A helical tyrosine, two residues from a loop arginine, marks this site on a head-tail connector protein from Eubacteriales. The binder was an antibody Fv, with heavy (HC) and light (LC) chains each numbered sequentially. All structures and outcomes here were computed, and none was measured in an experiment.

Target: MRISDVTPGTVAEYARLPEGSYTEMELRGIMAAARQYIEGYTGIKQYPENPEGPALDDYEDLTLAYLILCQDLYDNRSTQQDNAAVNRTLDTILGMHGRNLVCG

Starting design: VH: EVQLVESGGGLVQPGGSLRLSCAASGFTYIVEVDNWVRQAPGKGLEWVSYIIRAIGSTYYADSVKGRFTISRDNAKNSLYLQMNSLRAEDTAVYYCARLELYIKSGKKDYHWGQGTLVTVSS VL: DIQLTQSPSSLSASVGDRVTITCQASQDINDYLNWYQQKPGKAPKLLIYDATTLQTGVPSRFSGSGSGTDFTFTISSLQPEDIATYYCQQFGLFRPSTFGGGTKVEIK

Folding the sequences together gives this model.
């Protein structure tokens, strides 16, 4: 699964959200925020200017990190975001198989 | 609490096929990685396969690649192992095991079933 | 696949003894190594994950250390209920997992 394959339904199923507890607009906003955060953290873009360069869709571990971050942002949607907690989440996922993080 | 129950073991001839099932119950967490692990009689543990629930990625031990297929039905919270072209060396107790990773704390919980015996002999 | 060499394959010790088991990986696995206890006829039980982290409910006499390729599991004071076979496992996502060969621990 690539990041571009993820839909609001994918996020809701992953997070086991009860039907009627969310809107598609809510989840699309969270998905955009999660993508932007991963792009800034990794230095890898969803749609890179150089089409032969690395893209988020090239890395299945980033898709897992993306879904987890979507659930985390949803769970904390009524509280302030803590960038240190988000960074720890990404480090946990990306560190599981030895991926070096891009300095951000 | 997560509970795992394997089923579908039994006696089968070499070259035959068998499908193992693992029914899970209880609450599950953000990251689930479902495994099959086997143990031949009097031998050590051998990892067979896992699947990452969120993204559907699968991994296999070299000894089973091309013969075994792991799959999952997320709606039923069920794990499967399709075993084809069975050999005598596939005789083992097969355990299902689930890793639950709590991303914020970094805590990991591992849950194991009780195992199901597969015997491959003439 | 990453090979794990576990040593010794068996040992005997007295109650109260310090027991040490080693696990060596064929390549750097960072700290992605688990330790399991298995008693006859039972499913394995996780004792330690990520080389050093003790699982909830596991007695403090069990410990793990190491990183990279060389890992050690220790029982500080062997108890009669610790008679079992112990396994190391490397388990990092996005690659195949493997188990060590096991160490059978017996009382003298």
């Amino acid at each position: 699964m690539r990041i571009s394959d993820v839909t609001p339904g994918t996020v809701a199923e992953y997070a086991r959200l009860p039907e009627g507890s969310y809107t598609e607009m809510e989840l699309r906003g969270i998905m955009a925020a999660a993508r932007q955060y991963i792009e800034g953290y990794t230095g890898i873009k969803q749609y890179p200017e150089n089409p032969e360069g690395p893209a988020l869709d090239d890395y299945e571990d980033l898709t897992l990190a993306y879904l987890i971050l979507c659930q985390d942002l949803y769970d904390n949607r009524s509280t302030q975001q803590d960038n240190a907690a988000v960074n720890r989440t990404l480090d946990t996922i990306l560190g599981m198989h030895g991926r070096n993080l891009v300095c951000g | 609490e997560v509970q795992l129950v394997e089923s579908g073991g039994g006696l089968v001839q070499p070259g035959g096929s068998l499908r193992l099932s693992c029914a899970a119950s209880g609450f599950t967490y953000i990251v689930e990685v479902d495994n099959w692990v086997r143990q031949a009689p009097g031998k050590g543990l051998e990892w067979v396969s896992y699947i990452i629930r969120a993204i559907g990625s699968t991994y296999y031990a070299d000894s089973v690649k091309g013969r075994f297929t792991i799959s999952r039905d997320n709606a039923k919270n069920s794990l499967y192992l399709q075993m084809n072209s069975l050999r005598a060396e596939d005789t083992a107790v097969y355990y299902c095991a689930r890793l639950e990773l709590y991303i914020k704390s970094g805590k990991k919980d591992y849950h194991w079933g009780q195992g199901t015996l597969v015997t491959v002999s003439s | 696949d990453i090979q794990l060499t576990q040593s010794p394959s068996s040992l005997s010790a007295s109650v109260g003894d310090r027991v040490t088991i080693t696990c060596q990986a064929s390549q750097d696995i960072n700290d992605y190594l688990n330790w399991y206890q298995q008693k006859p006829g039972k499913a394995p039980k996780l004792l330690i994950y990520d080389a050093t982290t003790l699982q909830t409910g596991v007695p403090s006499r069990f410990s793990g250390s190491g990183s990279g390729t060389d890992f050690t599991f220790t029982i500080s004071s062997l108890q009669p209920e610790d008679i079992a076979t112990y396994y190391c496992q490397q388990f990092g996502l996005f690659r195949p997992s493997t188990f060590g060969g096991g160490t059978k621990v017996e009382i003298k």

Initially, HC loops covered the target's Tyr14, Arg16, Glu60, Leu64 and Ile68, while both chains reached its Met96.

## Variant 1: HC R53H/E100L

With HC R53H/E100L, the modelled interaction was essentially unchanged, and the starting sequence remained the working design. HC Arg53 had hydrogen-bonded to the backbone of target Tyr14 while sitting near the like-charged Arg16. Histidine did neither, so the lost bond and relieved repulsion may have cancelled. Neither residue at HC 100 made steady target contact.

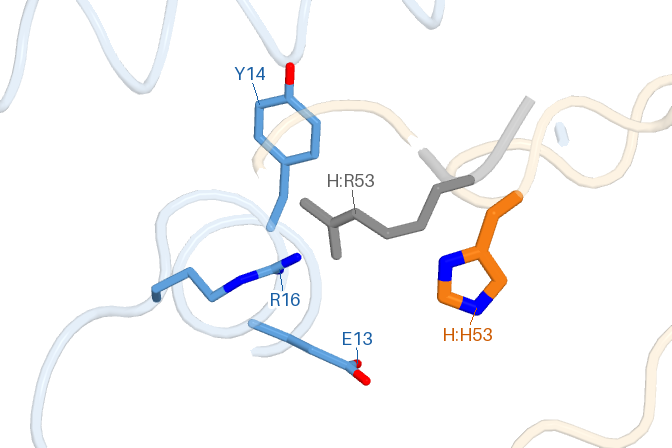
HC R53H near target Glu13, Tyr14 and Arg16, with the old side chain gray, the new one orange and target residues blue. Each close-up shows one of several predicted models, with close polar atoms joined by dashes; the text counts only contacts that most of the models share.

## Variant 2: LC F94Y

LC F94Y weakened the modelled interaction and was dropped. In CDR-L3, Phe94 had rested against target Glu60, Asp61, Leu64 and His97. The tyrosine variant could not be placed reliably, so poor accommodation of the added hydroxyl is only a guess.

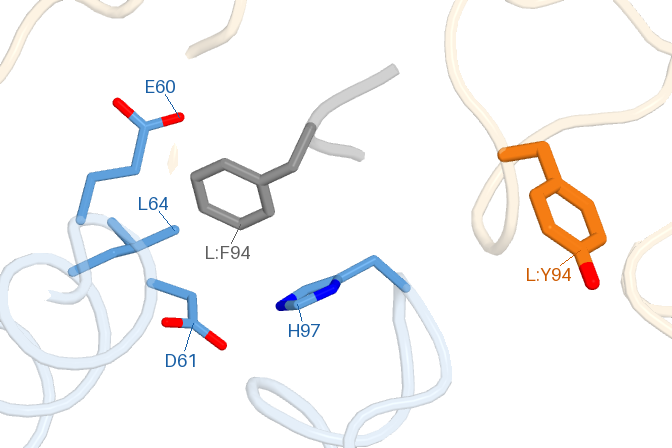
LC F94Y, overlaid on the earlier pose, with target Glu60, Asp61, Leu64 and His97.

## Variant 3: HC L101I

The modelled interaction got stronger with HC L101I, which entered the working design. This CDR-H3 leucine had packed against target Met96, whereas isoleucine only grazed Thr89. Elsewhere, HC Tyr29 gained contact with target Gln71, and HC Val31 with Leu64. The beta-branched side chain may have helped indirectly by reseating the loops.

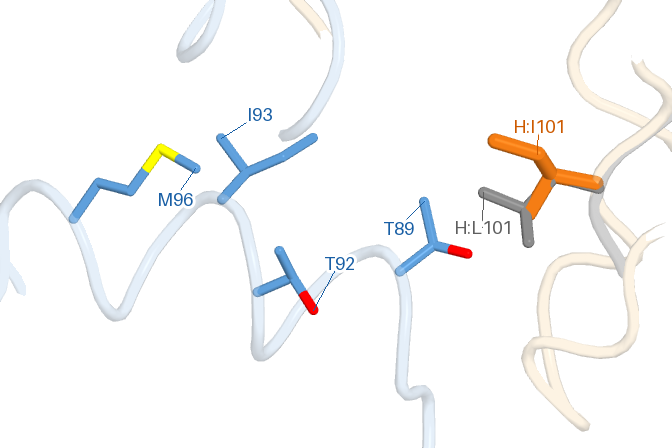
HC L101I with target Thr89, Thr92, Ile93 and Met96.

## Variant 4: HC Y59N and LC F94P

Combining HC Y59N with LC F94P made the modelled interaction much weaker, and both were discarded. HC Tyr59 had hydrogen-bonded to target Glu60, beside LC Phe94 on Glu60, Asp61 and Leu64. No dependable pose emerged. Asparagine has less reach and proline lacks the aromatic face, so either could have been responsible.

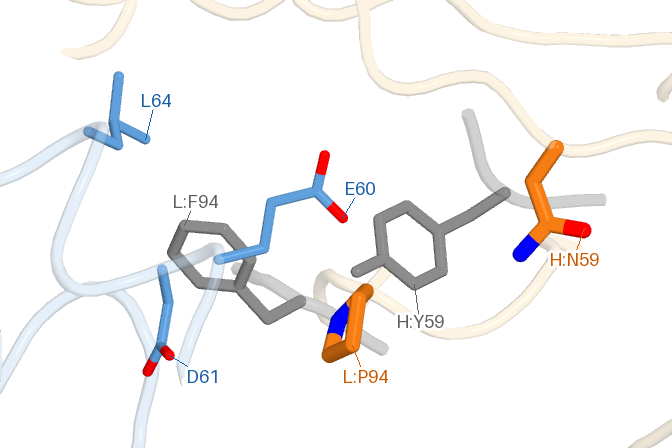
LC F94P and HC Y59N with target Glu60, Asp61 and Leu64.

## Variant 5: HC V31W/G106S

HC V31W/G106S also weakened the modelled interaction sharply and was not kept. HC Val31 had contacted target Leu64, and HC Gly106 had brushed Arg88 and Thr89. The new binding position was uncertain. Tryptophan might have crowded the helix, or serine restricted CDR-H3, but the effects could not be separated.

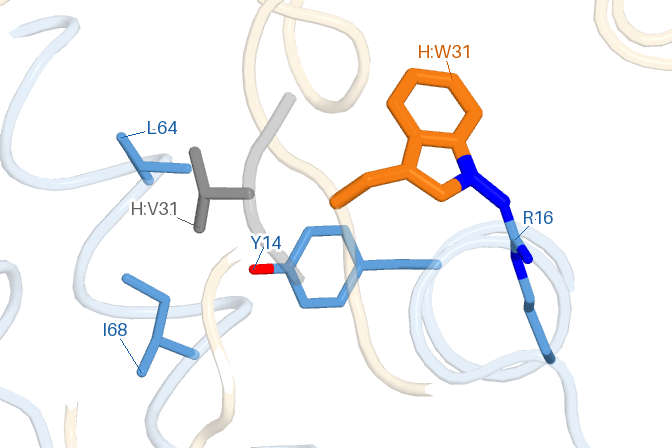
HC V31W with target Tyr14, Arg16, Leu64 and Ile68.

## Variant 6: HC A54G

HC A54G strengthened the modelled interaction and was carried forward. In CDR-H2, alanine had packed against target Tyr14, while glycine only skimmed Met1, Tyr14 and Leu67. HC Ile30 now hydrogen-bonded to Tyr14 through its backbone and packed against Tyr14 and Gln71. The two contacts gained in variant 3 disappeared, as did a backbone hydrogen bond between HC Ile55 and target Met1. Removing the methyl plausibly let CDR-H1 settle around the tyrosine.

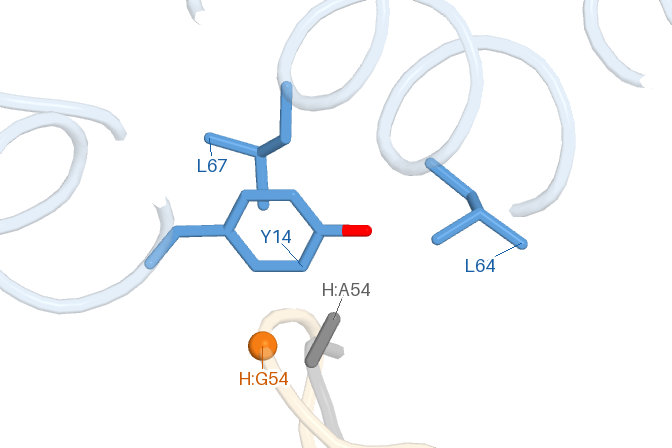
HC A54G with target Tyr14, Leu64 and Leu67.

## Variant 7: LC L93M

After LC L93M, the modelled interaction was much weaker, so leucine stayed. Neither side chain contacted the target steadily, yet the binder shifted, separating HC Ile30 from target Tyr14 and HC Ile103 from Asn87. Leucine may have supported the shape of CDR-L3 better than flexible methionine.

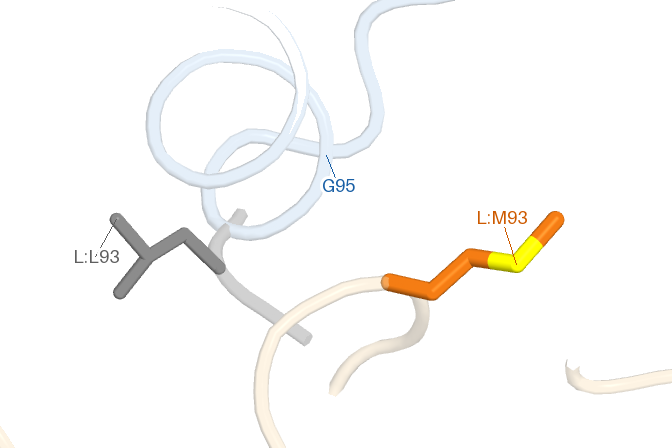
LC L93M near target Gly95, with the old binder overlaid on the new pose.

## Variant 8: HC Y102D and LC N30S

Together, HC Y102D and LC N30S gave a stronger modelled interaction, and both joined the working design. HC Tyr102 had lightly touched target Thr89. Aspartate had no lasting target contact, nor did either residue at LC 30. The contacts did not explain the gain, and neither substitution could be credited alone.

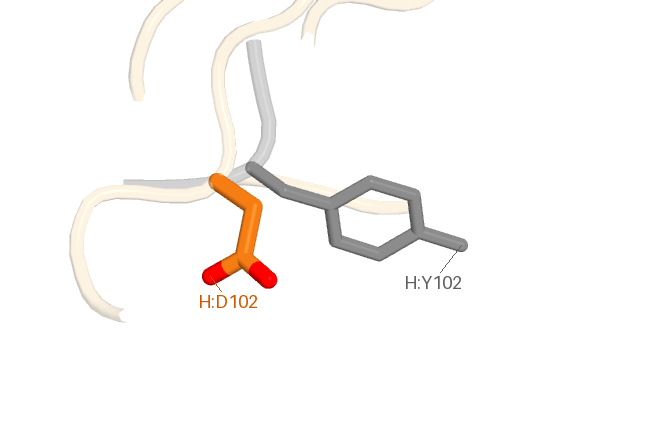
HC Y102D, with no target residue close enough to draw.

## Variant 9: HC G54Q/S57Y

The modelled interaction became far weaker with HC G54Q/S57Y, which was set aside. HC Gly54 had lain near target Met1, Tyr14 and Leu67, and HC Ser57 had hydrogen-bonded to Glu60. Both replacements added bulk to CDR-H2, suggesting crowding, although no reliable pose was available to check.

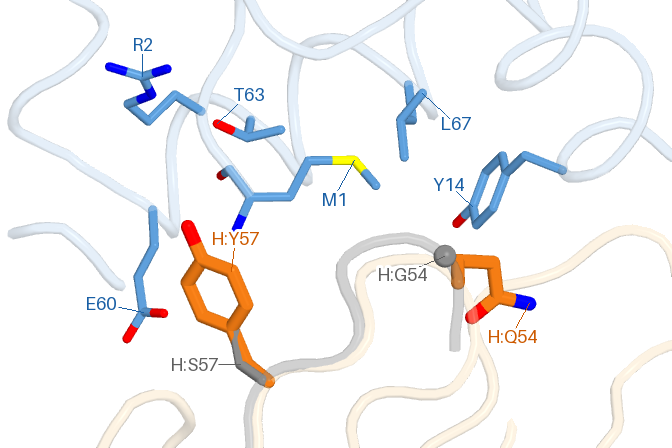
HC G54Q/S57Y, overlaid on the earlier pose, with target Met1, Arg2, Tyr14, Glu60, Thr63 and Leu67.

## Variant 10: HC G54Q

On its own, HC G54Q left the modelled interaction far weaker, so glycine was retained. Glutamine replaced glycine's light contacts with packing against target Tyr14 and Leu64, but HC Arg53 lost its packing on Arg16. Since glycine had also beaten alanine, this position probably had little room to spare. Glutamine alone could have accounted for variant 9, leaving the effect of S57Y unknown.

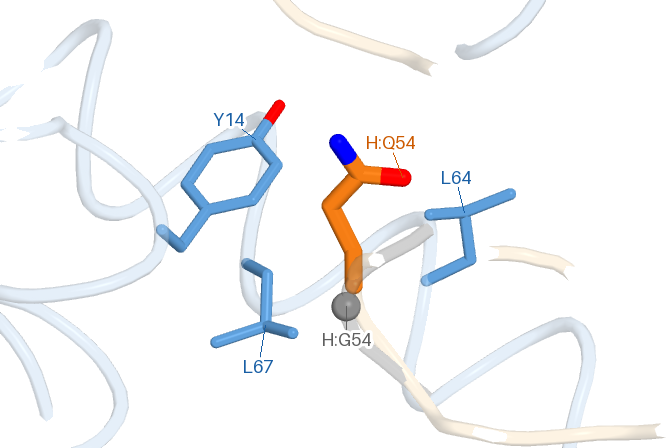
HC G54Q with target Tyr14, Leu64 and Leu67.

## Variant 11: HC I55Q

HC I55Q greatly weakened the modelled interaction and was rejected. Isoleucine had covered target Thr63 and Leu64, whereas glutamine held no steady contact and the binder moved. A polar amide was probably a poor partner for this largely nonpolar patch.

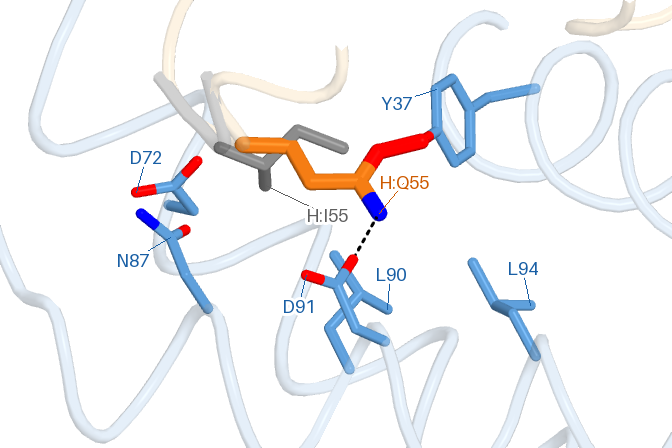
HC I55Q with target Tyr37, Asp72, Asn87, Leu90, Asp91 and Leu94, the old binder overlaid on the new pose.

## Variant 12: HC D102Q

A much weaker modelled interaction followed HC D102Q, and aspartate stayed. Neither residue engaged the target consistently, so the contacts offered no explanation. Aspartate's charge or short side chain may have mattered to the conformation of CDR-H3.

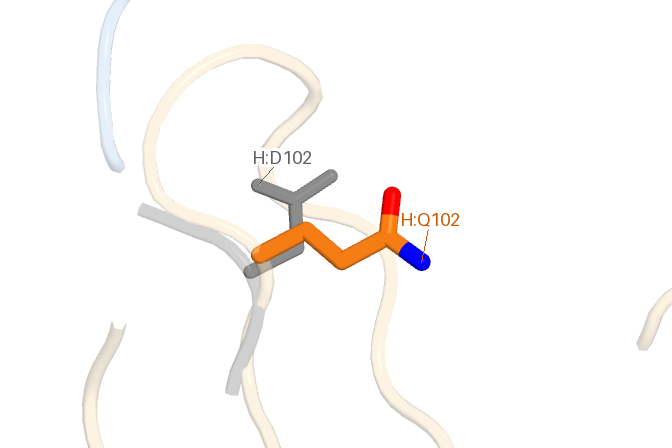
HC D102Q, with no target residue within drawing range.

## Variant 13: HC E32Y

With HC E32Y, the modelled interaction got far weaker, and the substitution was dropped. Glutamate had formed a salt bridge with target Arg16, which tyrosine merely grazed. HC Arg53 stopped packing against Arg16, and HC Arg72 was no longer near it. The acid had probably stabilized this cluster of positive charges.

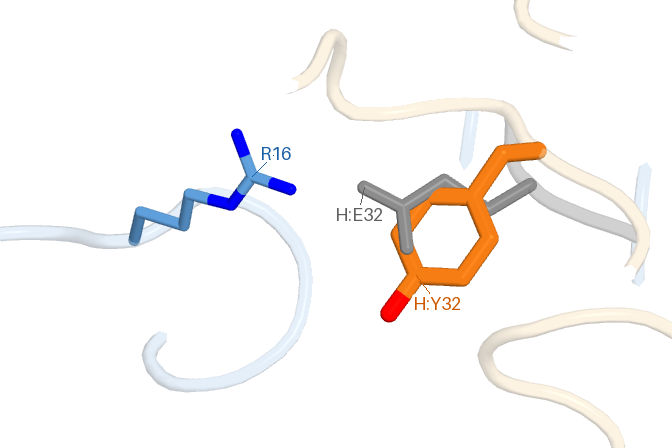
HC E32Y with target Arg16.

## Variant 14: HC D102F

HC D102F made the modelled interaction weaker and was not adopted. Unlike aspartate, phenylalanine brushed target Thr89, and HC Asn74 gained contact with target Glu13. These additions did not explain the loss. Aspartate had now outperformed both glutamine and phenylalanine, consistent with an indirect role for a short, charged side chain.

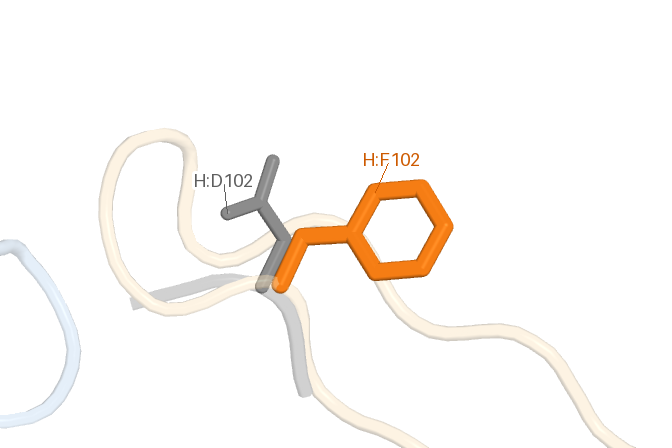
HC D102F, with no target residue near enough to show.

## Variant 15: HC I52L

The modelled interaction weakened greatly with HC I52L, so isoleucine remained. Ile52 had packed against target Leu64, a contact leucine did not maintain. Because the two are isomers, branching probably mattered more than hydrophobicity.

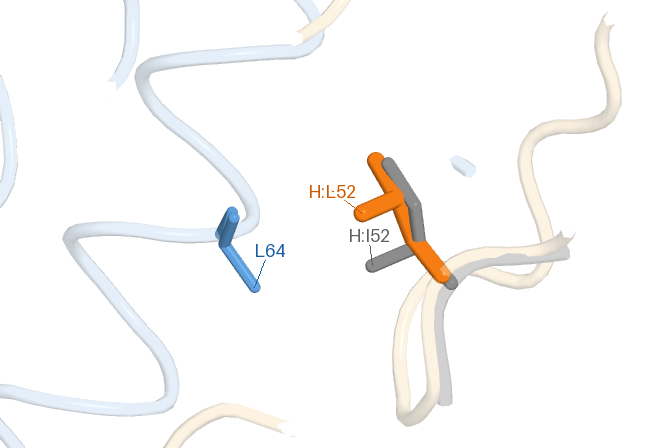
HC I52L with target Leu64.

## What the target wants

The best design was variant 8, carrying HC A54G/L101I/Y102D and LC N30S. Its modelled interaction was far stronger than at the start, with moderate confidence in the interface.

Final design: VH: EVQLVESGGGLVQPGGSLRLSCAASGFTYIVEVDNWVRQAPGKGLEWVSYIIRGIGSTYYADSVKGRFTISRDNAKNSLYLQMNSLRAEDTAVYYCARLEIDIKSGKKDYHWGQGTLVTVSS VL: DIQLTQSPSSLSASVGDRVTITCQASQDISDYLNWYQQKPGKAPKLLIYDATTLQTGVPSRFSGSGSGTDFTFTISSLQPEDIATYYCQQFGLFRPSTFGGGTKVEIK

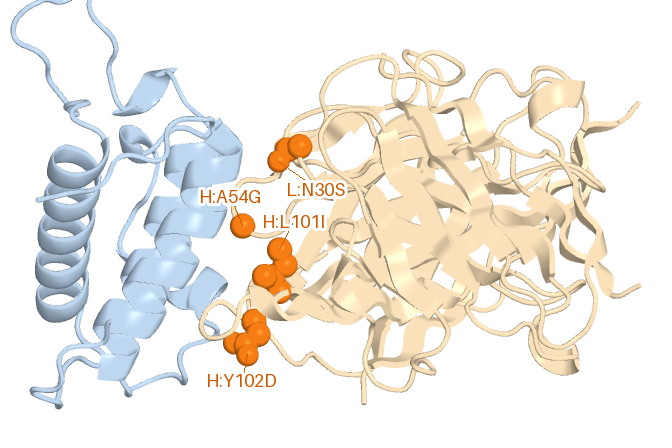
The final complex, with the target pale blue, the binder pale orange and side chains changed from the start as orange spheres.

The predictions favored nonpolar cover for target Leu64, from isoleucines at HC 52 and 55 and phenylalanine at LC 94. They favored glutamate at HC 32 opposite target Arg16, and glycine at HC 54 beside Tyr14, where HC Ile30 packed. HC Ser57 and Tyr59 donated hydrogen bonds to target Glu60, and HC Val31 and Ile103 covered Ile68, although none of these four was tested singly.

Away from steady contacts, the predictions preferred HC Ile101, HC Asp102 and LC Leu93. They argued against bulk at HC 54, a polar amide at HC 55 and loss of the acid facing Arg16. Even conservative swaps at HC 52 and LC 94 weakened the modelled interaction.